Minibinder design against the ribosome association toxin RatA

Target, RatA: MPQISRSALVPFSAKQMFELVNDVESYPAFLPGCSGTKILESSEQHMMASVDVSKAGIKKTFVTRNDLTDSSMIAMQLVDGPFSRLVGGWHFTELDAEACKVELKLDFEFTNGLVEAAFGKVFRDLTNNMVSAFTQRAREIYDF

Starting design, a 64-residue minibinder: RRDRFALIFEIEEDDGRAKFRFRLELDNGRTFTFSFTVDAADPDTVEDLLEDLFLEFVRERRRQ

Backbone model:
Amino acid sequence: MPQISRSALVPFSAKQMFELVNDVESYPAFLPGCSGTKILESSEQHMMASVDVSKAGIKKTFVTRNDLTDSSMIAMQLVDGPFSRLVGGWHFTELDAEACKVELKLDFEFTNGLVEAAFGKVFRDLTNNMVSAFTQRAREIYDF
Amino acid sequence: RRDRFALIFEIEEDDGRAKFRFRLELDNGRTFTFSFTVDAADPDTVEDLLEDLFLEFVRERRRQ
Repeated sequence: MPQISRSALVPFSAKQMFELVNDVESYPAFLPGCSGTKILESSEQHMMASVDVSKAGIKKTFVTRNDLTDSSMIAMQLVDGPFSRLVGGWHFTELDAEACKVELKLDFEFTNGLVEAAFGKVFRDLTNNMVSAFTQRAREIYDF
Repeated sequence: RRDRFALIFEIEEDDGRAKFRFRLELDNGRTFTFSFTVDAADPDTVEDLLEDLFLEFVRERRRQ
């Protein structure tokens, strides 16, 4: 059972939502708790990116490798960060030509109990709210 | 396009029960939130029903 499991049914295509989520450089503009991002490597089939998470005086950075599948999946694996493991990702399931299901599932463990005590709430708040934040962002940029 | 909406849901499983909490977000910024609990054996069935209802509602609005 992943620790984070959130879904949304949205009136945007799977391609639209995939492209929005894969636009990692835009995250600081709308994603609460994300203070910065950096693309370290990029191709049509993968991305390696760093994400800065900060809130209430806590700041942590993690790096993931994201393997990309054809506007349907972004598989995330931990490269570096305050976790002993982080795995999961995004799935985009076409429901109609202009509607899809967006899913985020993450399974993670912090490096130790001290990191969890200092960072755990901030990270859980960020990830629990990501699907909603992306849904709202899609309404702003793909405007109907 | 201004008739779009989103249905956001989450599933929490605890002690053989699944709690669905979902929020209907309308394009005018209004939201409606409600929750219900089902036995954990049914969460996939509930998700399938939500998908079917969402699609029917979207298709009805697009027929206008």

The site centred on a RatA strand running from Ser5 to Val10. The binder's first strand paired with it, through backbone hydrogen bonds from binder Leu7 and Phe9 to target Leu9 and Ser7. On one side, the binder's helix lay against target Leu9, Pro11, Leu95, Asp96, Glu98 and Lys101. On the other, its strands reached the RatA helix bearing Ser132, Thr135 and Arg139. All structures here were predicted, and every verdict on binding was computed from them rather than measured. Mutations always refer to the binder, and the starting design was the first baseline.

The first variant combined p.Arg23Gln and p.Leu50Asn and was a far poorer predicted binder, so the baseline stood. Binder Arg23, on the second strand, had hydrogen-bonded to target Ser132, while Leu50, in the helix, had only grazed target Leu9. The variant could not be placed reliably on RatA, and the effects of the two mutations could not be separated.

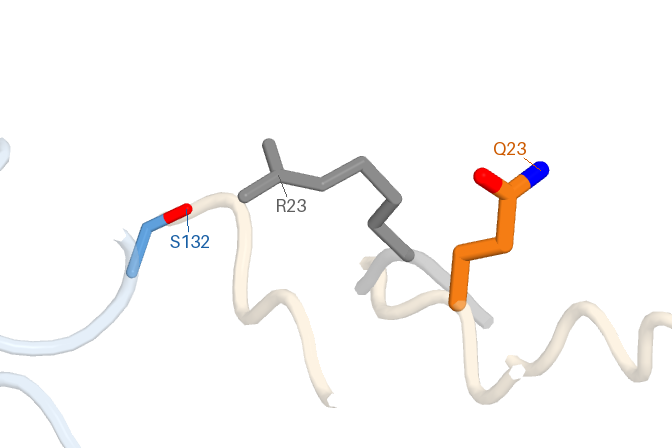
The p.Arg23Gln mutation laid onto the earlier pose near target Ser132, with the old side chain gray, the new one orange and target residues blue. Only one of the repeated predictions is pictured each time, with dashes for its possible hydrogen bonds; the description keeps to bonds found in a majority of the models.

With p.Arg4Asn and p.Ile8Ala, the design became a better predicted binder and the new baseline. Binder position 4, in the opening loop, traded contact with target Phe144 for Pro11. On the first strand, Ile8 had rested against target Ala8 and Thr135, whereas alanine only brushed Ser7, Ala8 and Ser132. The salt bridge to target Arg139 passed from binder Glu25 to Asp27, which also came near the like-charged target Asp143. Neither mutation could be credited alone.

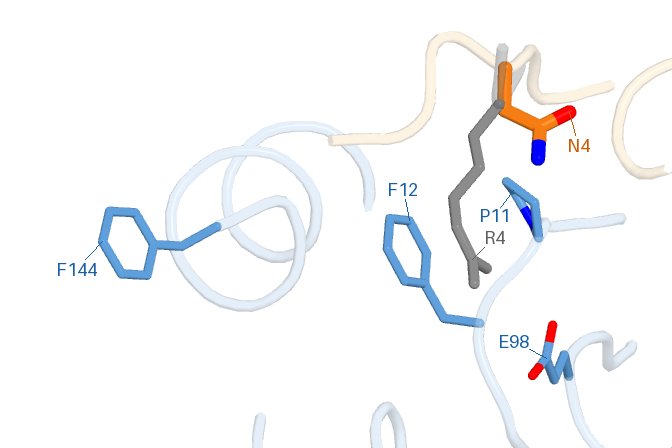
The p.Arg4Asn mutation with target Pro11, Phe12, Glu98 and Phe144.

Next, p.Glu10Tyr gave a better predicted binder and was carried forward. Binder Glu10, on the pairing strand, had both lain against target Arg6 and formed a salt bridge with it. Tyrosine kept the packing without the charge. An aromatic ring can lie well along an arginine, and tyrosine suits a strand, which may have outweighed an exposed salt bridge.

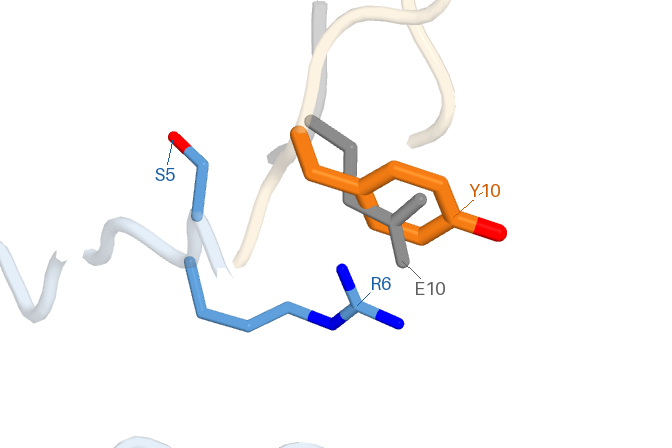
The p.Glu10Tyr mutation with target Ser5 and Arg6.

The p.Ala6Gly variant was a far poorer predicted binder and was dropped. Binder Ala6, early in the first strand, had sat against target Val10; glycine merely skimmed Arg139. The binder shifted, its Leu7 lost the backbone hydrogen bond and packing with target Leu9, and its Asn4 left Pro11. Removing the methyl group plausibly loosened this end of the paired strands.

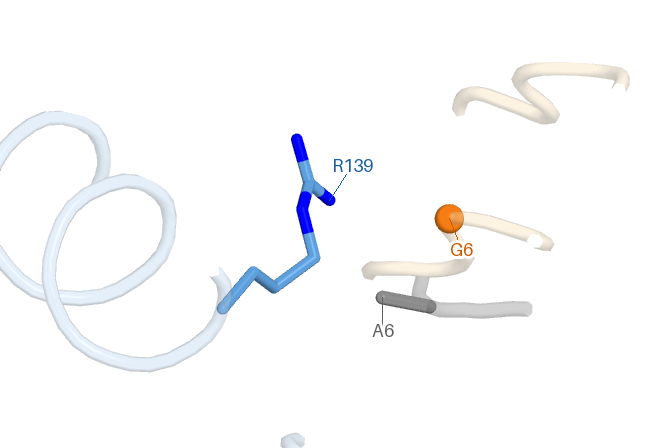
The p.Ala6Gly mutation near target Arg139, with the old binder laid onto the new pose.

Together, p.Phe9Leu and p.Leu55Arg made a far poorer predicted binder, and neither was kept. Binder Phe9 had paired with target Ser7 and covered Ser7 and Leu9, while Leu55, in the helix, had rested on target Leu95 and Asp96. No dependable pose emerged. Losing the ring or putting a charge beside target Leu95 could each have been responsible.

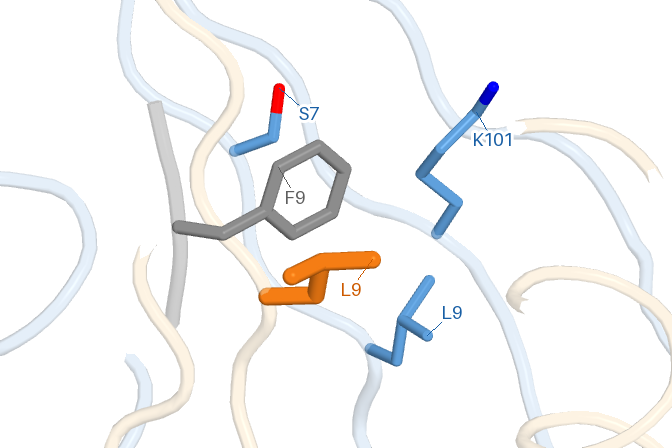
The p.Phe9Leu mutation laid onto the earlier pose, with target Ser7, Leu9 and Lys101.

On its own, p.Leu50Asp produced a far poorer predicted binder, leaving the baseline in place. The binding pose was again unresolved, although binder Leu50 had made only glancing contact with target Leu9. Both polar replacements tried here accompanied this result, suggesting that the leucine supported the binder's own hydrophobic core or the nonpolar surroundings of target Leu9.

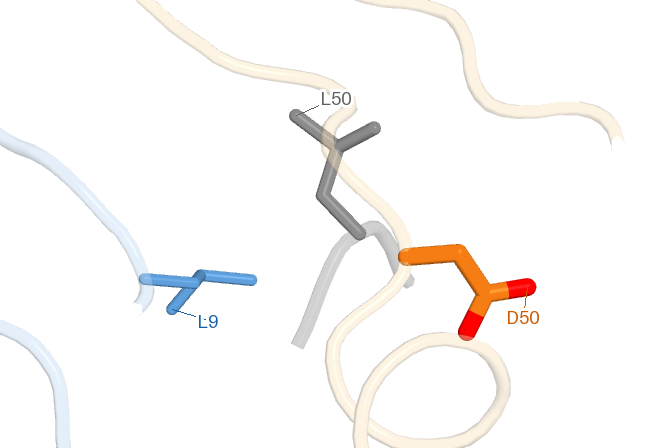
The p.Leu50Asp mutation with target Leu9.

The p.Phe54Met variant was about as good a predicted binder as the baseline and was not adopted. In the binder's helix, Phe54 had covered target Leu9, Val10 and Pro11; methionine retained Val10 and Pro11. The pose moved, and the backbone hydrogen bond to target Leu9 passed from binder Leu7 to Phe9. A flexible nonpolar side chain seemed tolerable, though in a different arrangement.

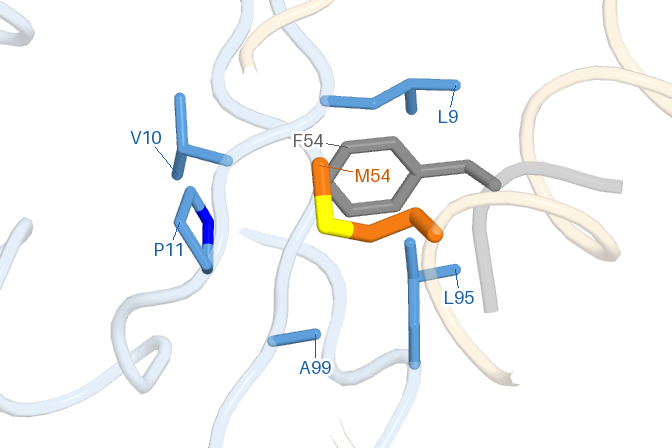
The p.Phe54Met mutation with target Leu9, Val10, Pro11, Leu95 and Ala99.

Introducing p.Arg2Tyr yielded a better predicted binder, which became the baseline. Neither arginine nor tyrosine at this binder loop position held a consistent contact with RatA in this comparison, so the contacts did not explain the gain.

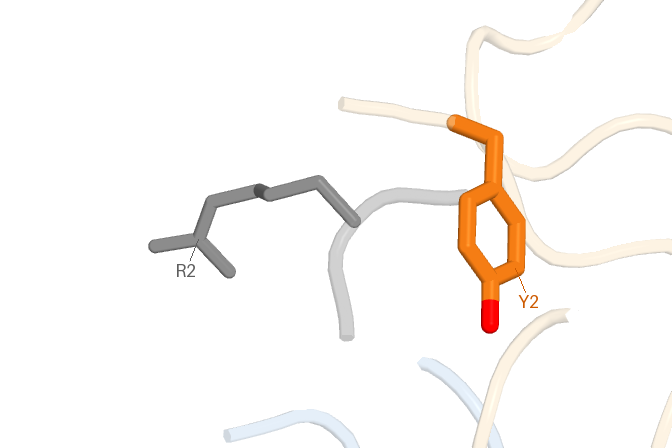
The p.Arg2Tyr mutation, with the old binder laid onto the new pose and no target residue near enough to draw.

The pair p.Asp3Arg and p.Ala8Phe made a better predicted binder, and both were retained. Binder Asp3 had lacked a lasting partner, but arginine hydrogen-bonded to the backbone of target Pro11 and lay against Phe12. Where binder Ala8 had made only light contact, phenylalanine settled against target Ala8, Val131, Ser132 and Thr135, apparently filling space between RatA's strand and helix. Binder Asn4 left target Pro11 and gained a backbone hydrogen bond to Arg139, while binder Ala6 and Glu25 lost contacts with target Val10 and Ser132, respectively. Either mutation, or both, could have supplied the improvement.

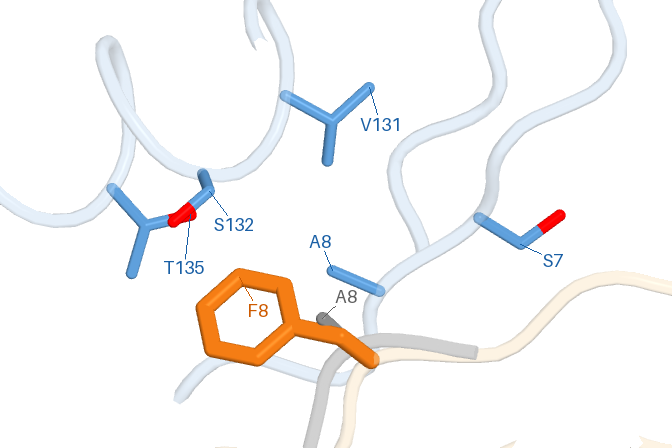
The p.Ala8Phe mutation with target Ser7, Ala8, Val131, Ser132 and Thr135.

A far poorer predicted binder resulted from p.Arg62His, which was discarded. Near the end of the binder's helix, Arg62 had formed salt bridges with target Asp96 and Glu98 and hydrogen-bonded to the Glu98 backbone. Histidine scarcely reached Glu98, and binder Asn4 lost its bond to target Arg139. Shorter and mostly uncharged, histidine was probably a weak match for this acidic patch.

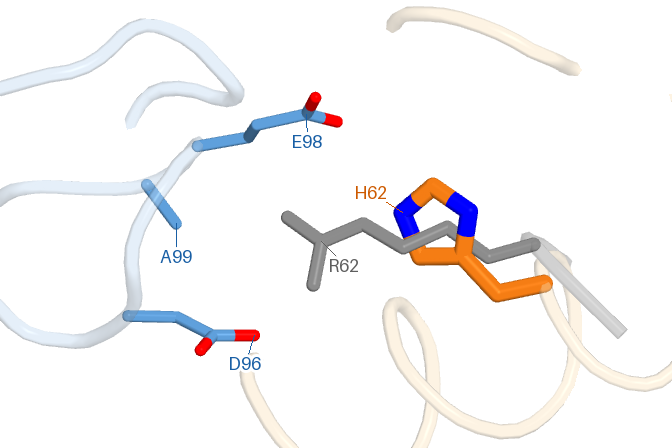
The p.Arg62His mutation with target Asp96, Glu98 and Ala99.

The variant carrying p.Tyr2His and p.Arg59Lys was a far poorer predicted binder, so the baseline held. Binder Tyr2 had by then come to rest on target Pro11, and histidine kept no regular contact. In the helix, lysine only grazed target Asp96, where Arg59 had made a salt bridge. The binder moved, and its Arg3 and Asn4 lost their hold on target Pro11, Phe12 and Arg139. Release of the loop may have mattered, but neither mutation was tested alone.

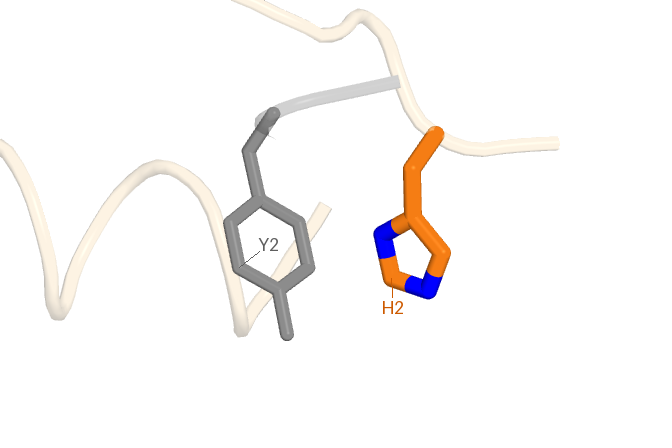
The p.Tyr2His mutation, with the old binder laid onto the new pose and no target residue within drawing range.

With p.Arg59Leu, the design was neither a clearly better nor a clearly poorer predicted binder, and arginine stayed. The salt bridge to target Asp96 dwindled to a light touch, and binder Glu51, Phe54 and Leu55 lost packing on target Leu9, Pro11 and Leu95, respectively. That bridge therefore seemed dispensable, hinting that its loss alone did not explain the preceding variant.

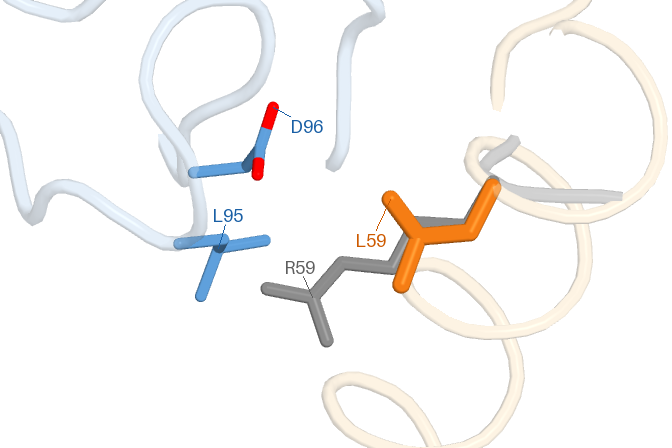
The p.Arg59Leu mutation with target Leu95 and Asp96.

The p.Arg62Lys variant was a comparable predicted binder and did not replace the baseline. Lysine kept the packing and salt bridge with target Glu98, while giving up Asp96 and the backbone hydrogen bond. Set beside the histidine result, this suggested that a long, positive side chain reaching Glu98 was sufficient.

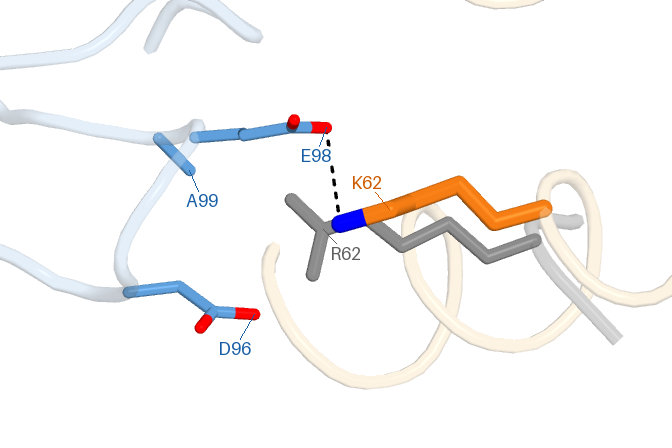
The p.Arg62Lys mutation with target Asp96, Glu98 and Ala99.

Making p.Ala6Leu gave a far poorer predicted binder, and alanine remained. Binder Ala6 had lightly touched target Leu9, Val10, Thr135 and Arg139. Leucine pressed on Pro11 and Arg139 in a displaced pose, and binder Arg3 and Asn4 lost their contacts with target Pro11, Phe12 and Arg139. Since glycine had also shifted the binder, this position appeared to need a side chain, but a small one.

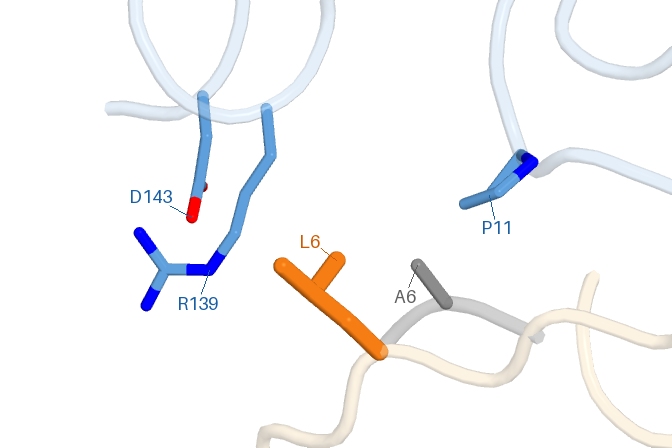
The p.Ala6Leu mutation with target Pro11, Arg139 and Asp143, the old binder laid onto the new pose.

The p.Phe9Tyr variant was a better predicted binder and took over as the baseline. Tyrosine preserved the backbone hydrogen bond to target Ser7 and the packing on Ser7 and Leu9, while binder Glu47 lost a salt bridge with target Lys101. The added hydroxyl may have suited the partly polar surroundings, but no new contact accounted for the gain.

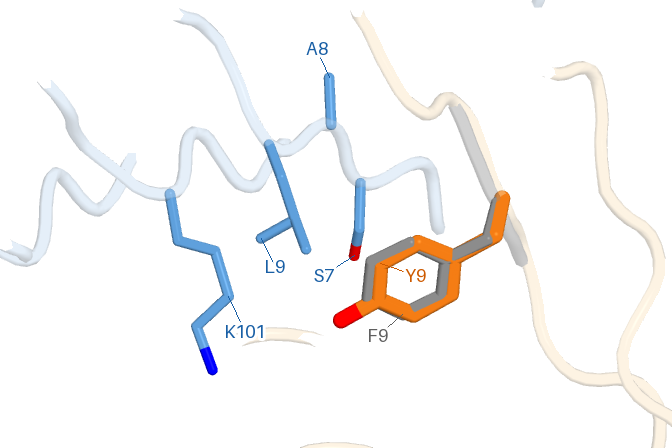
The p.Phe9Tyr mutation with target Ser7, Ala8, Leu9 and Lys101.

After p.Lys19Arg, the design was an essentially unchanged predicted binder, and lysine was kept. This position on the binder's second strand had no persistent contact with RatA in either form, consistent with a neutral exchange of positive side chains.

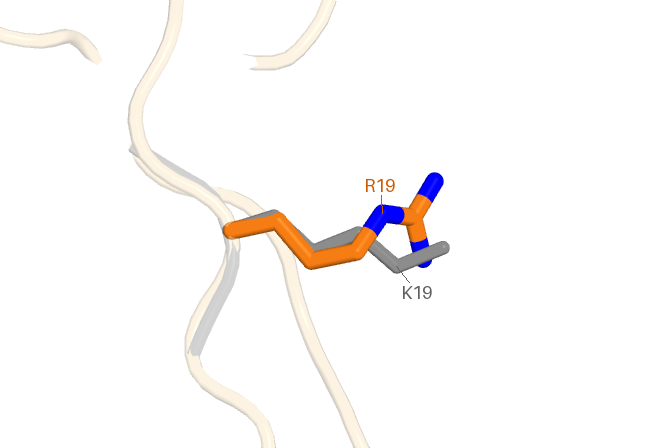
The p.Lys19Arg mutation, with no target residue close enough to show.

The best design overall was the p.Phe9Tyr baseline, a far better predicted binder than the start, with a confidently modelled interface. Relative to the start it carried p.Arg2Tyr, p.Asp3Arg, p.Arg4Asn, p.Ile8Phe, p.Phe9Tyr and p.Glu10Tyr, all in the opening loop and first strand.

Final design: RYRNFALFYYIEEDDGRAKFRFRLELDNGRTFTFSFTVDAADPDTVEDLLEDLFLEFVRERRRQ

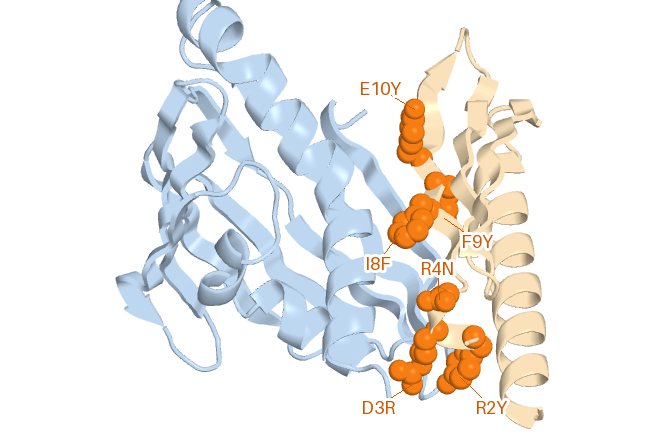
The final complex, with RatA pale blue, the binder pale orange and side chains that differ from the start as orange spheres.

The predictions favored a binder that paired its backbone with RatA at Ser7 and Leu9 and carried aromatic side chains along that strand. Binder Tyr9 covered target Ser7 and Leu9, Tyr10 lay on target Arg6, and Phe8, introduced alongside Arg3, reached target Ala8, Val131, Ser132 and Thr135. Binder position 6 did best with alanine. The favored loop, binder Tyr2, Arg3 and Asn4, engaged target Pro11, Phe12, Arg139 and Tyr142.

In the binder's helix, the predictions supported keeping nonpolar residues at 50, 54 and 55, near target Leu9, Val10, Pro11 and Leu95, although Leu55 was never changed alone. They favored arginine or lysine at binder position 62 facing target Glu98, while the salt bridge from position 59 appeared optional. Binder Glu51 paired with target Lys101 but went untested. The predictions argued against glycine or a bulky residue at binder position 6, a polar or acidic one at 50, and histidine at 62.